# Fitting an antibody to a bacterial potassium channel

A phenylalanine on a helix sits at the heart of this site, its ring flanked by greasy side chains, with acidic residues nearby. It belongs to a voltage-gated potassium channel from Actinomycetes, and our sequence may cover just one domain. The binder is an antibody Fv. Every structure here is a computed model, and every binding outcome is a prediction drawn from those models.

Target: MTDHILVIGYGDTGRSAVNSVLASQSDARLTVLDIDFLAAVEATANGVAAVVGDGRDRCALDEAAADIADRVIVAVPDDLNAFLITRAVRPLNPDTLIVVVIREPVNHAIFTSDGIVTVHKQQPPDDRQT

Starting antibody: VH: EVQLVESGGGLVQPGGSLRLSCAASGFTFSDYYIHWVRQAPGKGLEWVAVINTDSGTTAYADSVKGRFTISADTSKNTAYLQMNSLRAEDTAVYYCARNKYPSPPYFDYWGQGTLVTVSS VL: DIQMTQSPSSLSASVGDRVTITCRASQDIRSRLAWYQQKPGKAPKLLIYSASSLQSGVPSRFSGSGSGTDFTLTISSLQPEDFATYYCQQYRLFPFTFGQGTKVEIK

Computed backbone of the complex, before any changes:
Amino acid sequence: MTDHILVIGYGDTGRSAVNSVLASQSDARLTVLDIDFLAAVEATANGVAAVVGDGRDRCALDEAAADIADRVIVAVPDDLNAFLITRAVRPLNPDTLIVVVIREPVNHAIFTSDGIVTVHKQQPPDDRQT
Amino acid sequence: EVQLVESGGGLVQPGGSLRLSCAASGFTFSDYYIHWVRQAPGKGLEWVAVINTDSGTTAYADSVKGRFTISADTSKNTAYLQMNSLRAEDTAVYYCARNKYPSPPYFDYWGQGTLVTVSS
Amino acid sequence: DIQMTQSPSSLSASVGDRVTITCRASQDIRSRLAWYQQKPGKAPKLLIYSASSLQSGVPSRFSGSGSGTDFTLTISSLQPEDFATYYCQQYRLFPFTFGQGTKVEIK
């Protein structure tokens, strides 16, 4: 059975999440949901299904098939918006694992519901030398 | 008051280059996508390129990919269109236009345009 | 790419006339359509977004309707300042495309 994984937010964090999923589960069905239409254009050019919309909006989540996702990865840059997204996803999919990438460690405390796991985003080291 | 002012148009020979500028004022530049849309003399509108001024992400029409580069300098509230390897069919008035992030890409304000003529 | 076809290409009308312009998309664009007005020598001006939503500052004689593939711009009582070229634009799928334009002339 192929996992359906929904990635909400296709910035640097979302791209990393997509790449990590494909590296570990090459047969996973990925959908990206991003409010920025340019992010959707990029995802589609990389062969990943994309939906343009706000992850806090039920219509956008429905279009992205959030109700049947086996996992939802919330990778948006704003931790309050990430929280609001988890509040929008849960009624549509009571059982899915929600992984939230948080930017501010203190904001871990607002993600206390069952089935939500937080990971802290670290600034990647600059590996370019000149 | 919202303004978008294009400059840098002119006459250029085929194969030449031009750089257009779009100077913005009266709004928060980083809240907007900036697009270039062109109109050949007596013809309709053709979308050319877009930049998200905050993230720097871009996209291009197929007709200009590899030849044109859109960029932005947020410290100057200015977007640019570098046009290389120009062809006669690139002759047009070039407009810059804005669309507010994260609104869908319809253009609520347009500059006055700058004419680019590519002719031997 | 989504092709946008406007009809008619041009029309002549008198002040006070009801004018309709149609725009057809080559595939479903839902309601992701805008209408623009362009006067000679000027930049386009946004009239309608989301197929039927009137942009701030646009007179109420302008209205838009339609969804899917067929869309209409209506001017309920044409005024002298409405003589212009009108363009539709889809924004559902990249690349964003415009209709070829409809020129409205005084007669």

H: and L: mark the antibody's heavy and light chains, each numbered sequentially, and target residues have no prefix.

At the start, H:Tyr33, H:Val50, H:Pro105 and L:Phe96 surround that central ring, Phe37. Its helical neighbors Leu38 and Val41 meet H:Thr57 and L:Phe94, respectively. In the adjoining loop, Ile35 rests against the heavy chain's third binding loop, CDR-H3, and Asp36 hydrogen-bonds with H:Tyr33 and H:Asn52. L:Arg30 forms a salt bridge with Glu63. This design is the current lead until another outranks it.

Round 1. Mutating H:tyrosine 101 to aspartate and L:arginine 32 to lysine ranks far worse. H:Tyr101 lies against Ile35 and Asp36, while L:Arg32 has no stable contact. Trading a ring for a negative charge beside Asp36 may be costly in this setting, but the variant has no reliable pose to check.

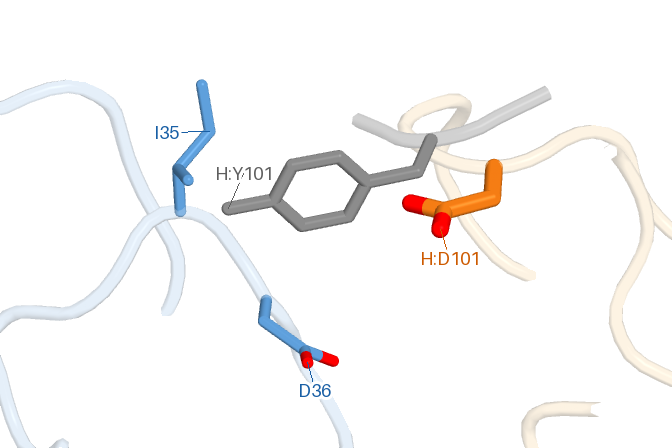
H:tyrosine 101 to aspartate near Ile35 and Asp36, with the old side chain gray, the new one orange and target residues blue. Only one of the repeated predictions is pictured each time, with dashes for its possible hydrogen bonds; some don't hold up in repeat predictions, and the text doesn't count them.

Round 2. H:asparagine 99 to tyrosine, H:tyrosine 101 to phenylalanine and L:phenylalanine 96 to isoleucine together rank far worse. In the lead, H:Asn99 grazes Phe37 and L:Phe96 packs against it. Adding a ring at one spot and removing one at the other could spoil the fit, while H:101 loses only a hydroxyl. The model cannot place this variant with confidence.

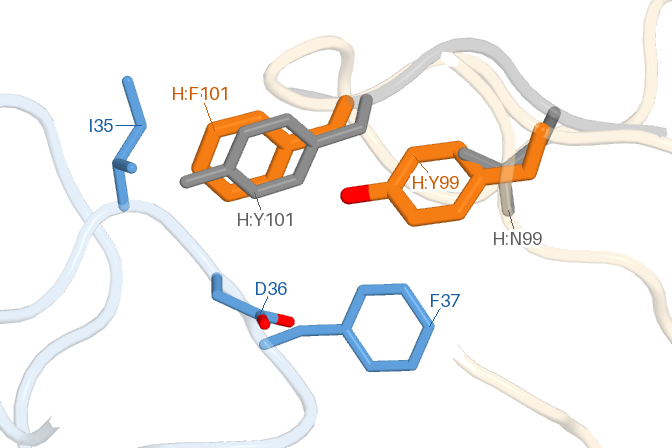
H:tyrosine 101 to phenylalanine and H:asparagine 99 to tyrosine, overlaid on the earlier pose with Ile35, Asp36 and Phe37.

Round 3. With H:proline 102 to lysine, L:arginine 92 to lysine and L:phenylalanine 94 to histidine, the design ranks far worse. H:Pro102 touches Ile35, L:Arg92 has no lasting partner, and L:Phe94 covers Val41. Polar histidine is plausibly a poorer match for valine, though no dependable pose emerges to confirm it.

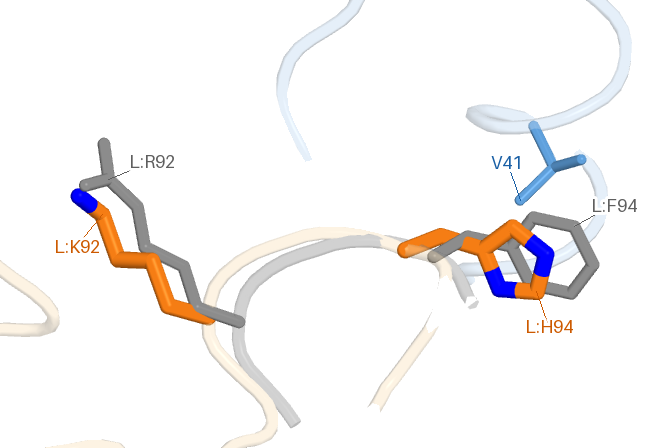
L:phenylalanine 94 to histidine and L:arginine 92 to lysine, overlaid on the earlier pose with Val41.

Round 4. Next come H:threonine 58 to valine, H:alanine 59 to leucine and L:phenylalanine 94 to tyrosine, which rank far worse. Both heavy-chain residues only brush Leu38 in the lead. Leucine might crowd that edge, or tyrosine's hydroxyl might sit badly near Val41. With the binding mode uncertain, the starting design stays ahead.

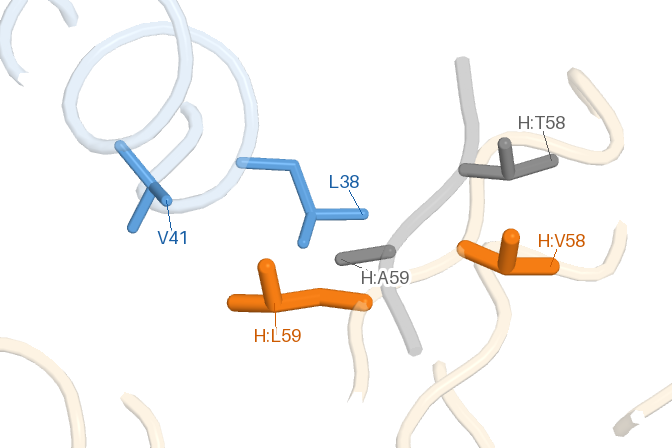
H:alanine 59 to leucine and H:threonine 58 to valine, with Leu38 and Val41.

Round 5. The combination of H:proline 102 to lysine, H:serine 103 to threonine and L:phenylalanine 96 to tryptophan ranks better and becomes the current lead. L:Trp96 keeps the contact with Phe37 and also reaches Val41. H:Lys102 packs against Ile35 as proline did, and H:Thr103 grazes Phe37 where serine had no steady contact. Wider hydrophobic coverage may outweigh the losses: the L:Arg30 salt bridge, H:Val50's contact with Leu38 and H:Tyr101's packing against Asp36. All three mutations carry forward and share the credit.

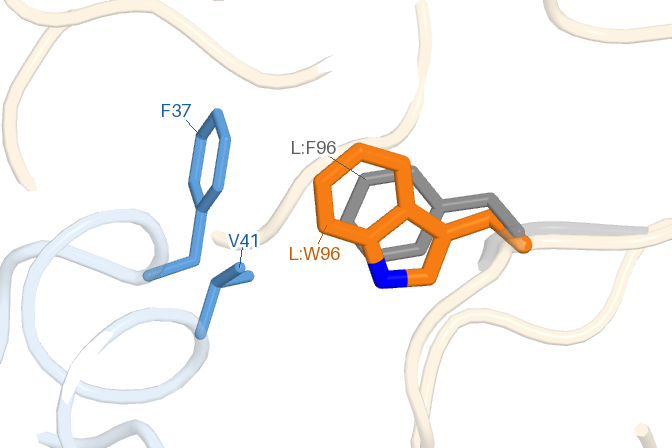
L:phenylalanine 96 to tryptophan beside Phe37 and Val41, with the old binder overlaid on the new pose.

Round 6. Changing H:tyrosine 33 to arginine, H:proline 105 to methionine and L:arginine 32 to lysine ranks worse, and the pose shifts. H:Arg33 keeps Phe37 but loses tyrosine's contact with Leu38 and hydrogen bond to Asp36. H:Met105 reaches Val52 as well as Phe37. L:Arg32, which in the current lead bonds to Val52's backbone and pairs with Glu63, gives way to a lysine paired with Asp62. H:Thr57 leaves Leu38 and H:Lys102 leaves Ile35, so the new contacts seem not to repay the lost ones.

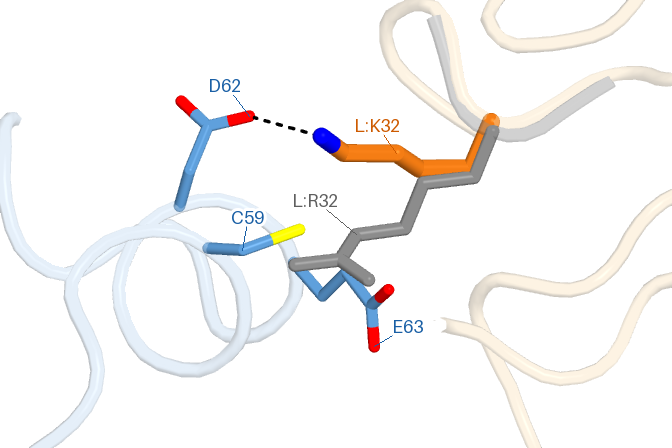
L:arginine 32 to lysine near Cys59, Asp62 and Glu63, with the old binder overlaid on the new pose.

Round 7. H:tyrosine 33 to arginine, L:arginine 32 to lysine and L:leucine 93 to serine rank far worse as a set. H:Arg33 forms a salt bridge with Asp36 and gives up Leu38, while H:Asn52 gains contacts with both. L:Lys32 holds Glu63 but drops the bond to Val52. Neither residue at L:93 engages the target. These modest exchanges do not explain so large a fall.

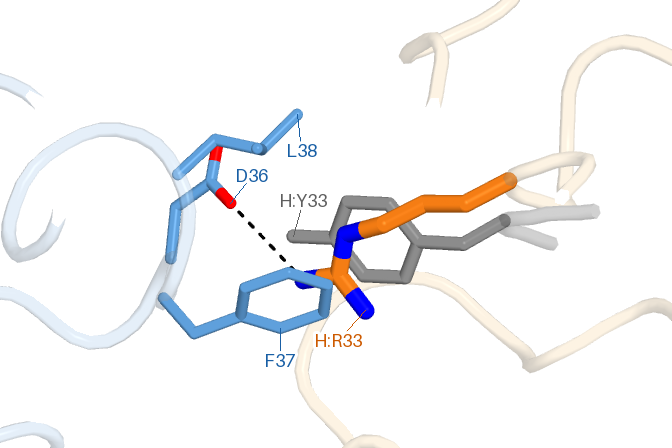
H:tyrosine 33 to arginine beside Asp36, Phe37 and Leu38.

Round 8. Pairing H:tyrosine 33 to arginine with L:arginine 30 to tyrosine ranks far worse. The pair replaces a ring that touches Asp36, Phe37 and Leu38 and removes a positive charge beside Glu63. No trustworthy pose results, so the cause stays open.

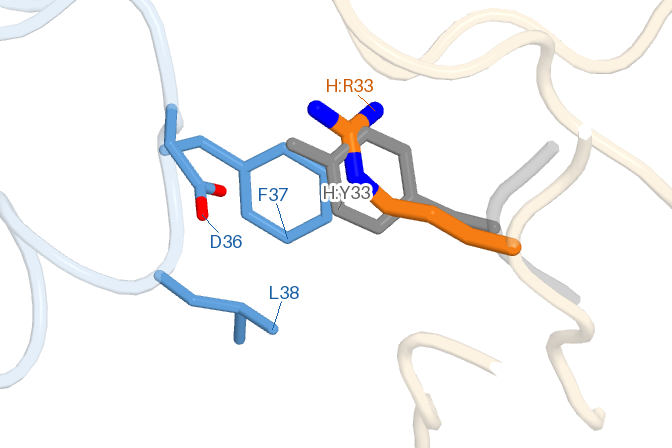
H:tyrosine 33 to arginine, shown with Asp36, Phe37 and Leu38.

Round 9. A variant with H:valine 50 to methionine and H:tyrosine 101 to aspartate ranks far worse. H:Val50 sits against Phe37, whereas H:Tyr101 now only skims Asp36. The longer methionine may crowd the target's ring, but that is a guess, since the complex is not confidently modeled.

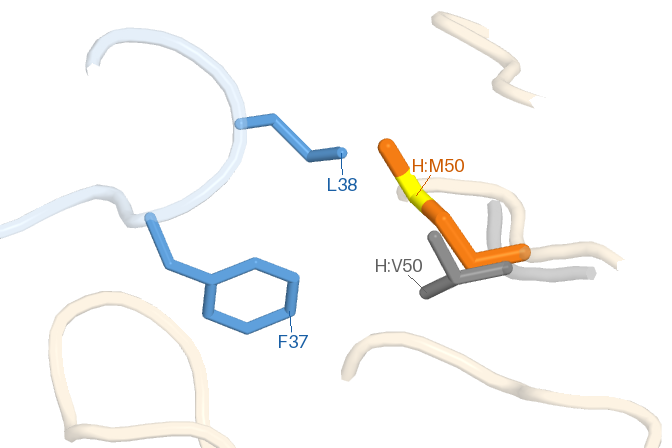
H:valine 50 to methionine, overlaid on the earlier pose with Phe37 and Leu38.

Round 10. Together, H:proline 104 to methionine, L:arginine 30 to tyrosine and L:arginine 32 to lysine rank better, and all three enter the current lead. L:Tyr30 still packs against Glu63, and L:Lys32 keeps both the Glu63 salt bridge and the bond to Val52's backbone. H:104 has no stable contact before or after, but its neighbors gain. H:Lys102 adds packing against Asp36 and a backbone-to-backbone hydrogen bond with Phe37, and H:Thr103 meets Ile35. Removing a rigid proline may let CDR-H3 settle closer, although that mutation is never tested alone.

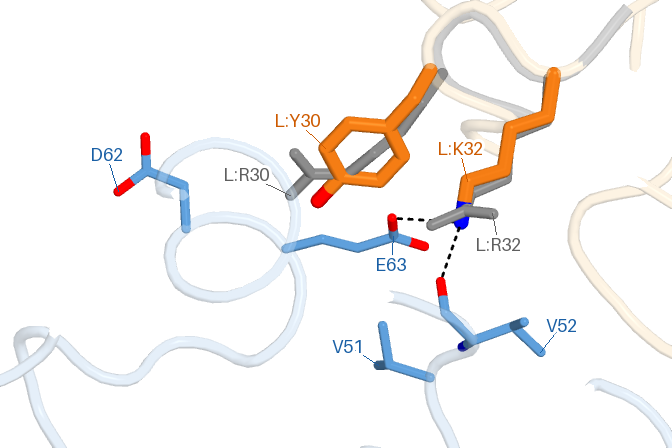
L:arginine 32 to lysine and L:arginine 30 to tyrosine, with Val51, Val52, Asp62 and Glu63.

Round 11. Mutating H:asparagine 99 to serine, H:threonine 103 to aspartate and H:proline 105 to leucine ranks far worse. H:Asn99 and H:Pro105 both press against Phe37 in the lead, and H:Thr103 against Ile35. Reshaping the ring's surroundings while putting a charge beside isoleucine looks unfavorable, though there is no credible pose to inspect.

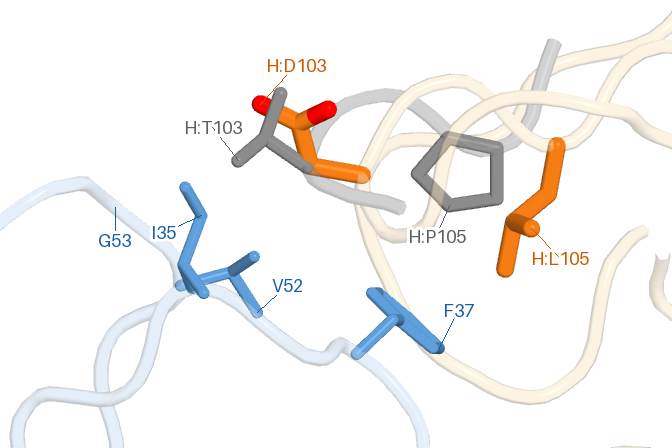
H:threonine 103 to aspartate and H:proline 105 to leucine, with Ile35, Phe37, Val52 and Gly53.

Round 12. With H:threonine 57 to valine, H:lysine 102 to methionine and L:phenylalanine 94 to leucine, the ranking is far worse. Each replacement keeps its packing partners: Leu38 for H:Val57, Ile35 and Asp36 for H:Met102, and Val41 for L:Leu94. However, the backbone bond to Phe37 disappears, L:Trp96 loses Val41, and a positive charge near Asp36 is gone. Hydrophobic contact alone appears insufficient here.

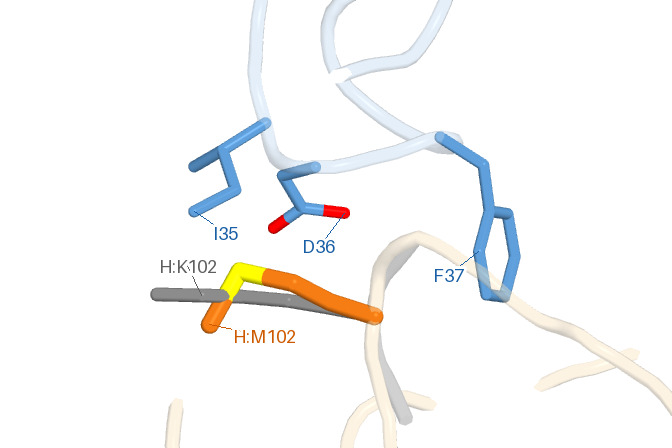
H:lysine 102 to methionine beside Ile35, Asp36 and Phe37.

Round 13. H:tyrosine 33 to arginine plus H:tyrosine 101 to aspartate ranks better, giving a new current lead. H:Arg33 turns the hydrogen bond with Asp36 into a salt bridge and keeps Phe37, while releasing Leu38. H:Asp101 only grazes Phe37, like the tyrosine it replaces. H:Thr103 gains a hydrogen bond to Ile35's backbone and packs against Val52. Both mutations appeared in losing variants, and round 7 had the same salt bridge, so the benefit probably depends on their pairing or on the changes from round 10.

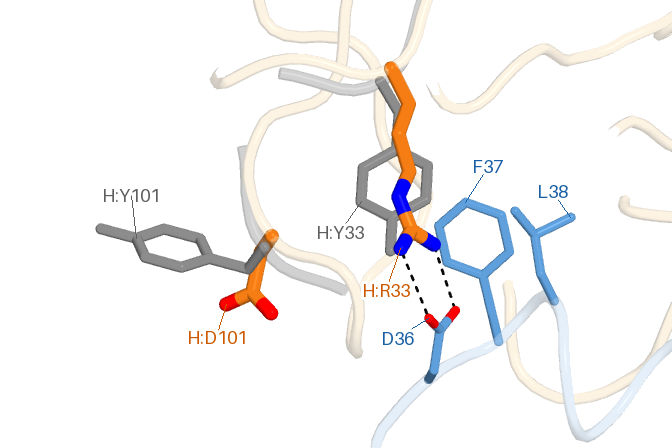
H:tyrosine 33 to arginine and H:tyrosine 101 to aspartate, with Asp36, Phe37 and Leu38.

Round 14. The trio of H:asparagine 99 to glycine, H:lysine 102 to arginine and L:phenylalanine 94 to glutamate ranks far worse. Glycine removes a side chain from beside Phe37, arginine adds bulk where lysine meets Ile35 and Asp36, and glutamate puts a charge where a ring covered Val41. Any of these could matter, and the predicted pose is too uncertain to separate them.

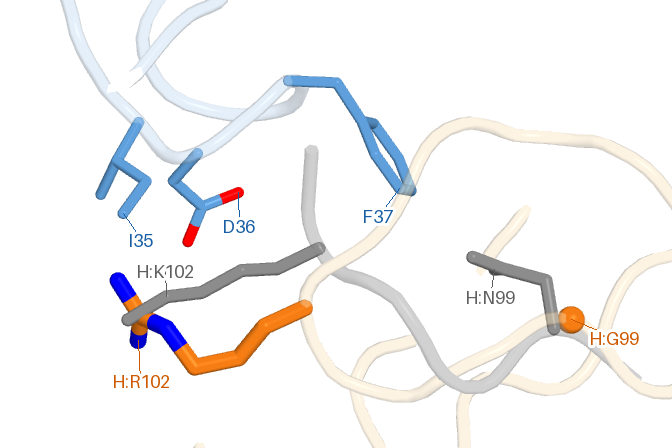
H:lysine 102 to arginine and H:asparagine 99 to glycine, overlaid on the earlier pose with Ile35, Asp36 and Phe37.

The best design overall comes from round 13 and retains the mutations of rounds 5 and 10. It ranks far better than the start, with a confidently predicted interface.

Final antibody: VH: EVQLVESGGGLVQPGGSLRLSCAASGFTFSDYRIHWVRQAPGKGLEWVAVINTDSGTTAYADSVKGRFTISADTSKNTAYLQMNSLRAEDTAVYYCARNKDKTMPYFDYWGQGTLVTVSS VL: DIQMTQSPSSLSASVGDRVTITCRASQDIYSKLAWYQQKPGKAPKLLIYSASSLQSGVPSRFSGSGSGTDFTLTISSLQPEDFATYYCQQYRLFPWTFGQGTKVEIK

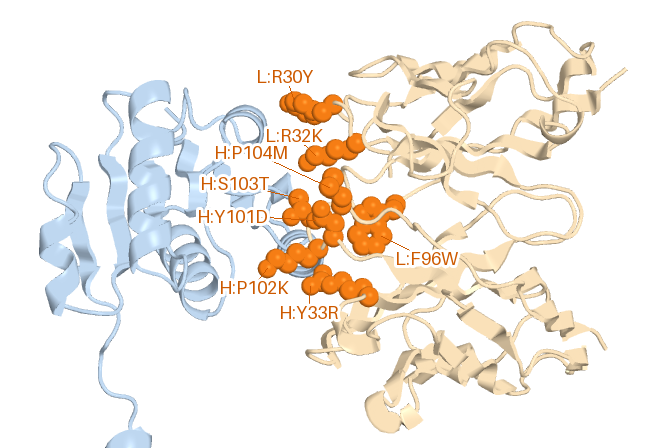
The whole final complex, with the target pale blue, the binder pale orange and side chains that differ from the start as orange spheres.

So what does this target want? The predictions favor a close fit around Phe37, supplied by H:Arg33, H:His35, H:Val50, H:Asn99, H:Pro105 and the large ring of L:Trp96. They favor aromatic cover for Val41 from L:Phe94 and L:Trp96, with the small H:Thr57 against Leu38. The acidic residues are best met by positive charges: H:Arg33 for Asp36, and L:Lys32 and L:Arg92 for Glu63, with L:Tyr30 packed alongside. The target's backbone offers further anchors, at Phe37 for H:Lys102, Ile35 for H:Thr103 and Val52 for L:Lys32.

The models argue against crowding Phe37 or setting charges against the greasy patch. Every variant that replaces L:Phe94, H:Asn99 or H:Pro105 ranks worse, although always in company with other mutations. Several mutations in the final design also appear in losing combinations, so judge each side chain together with its neighbors.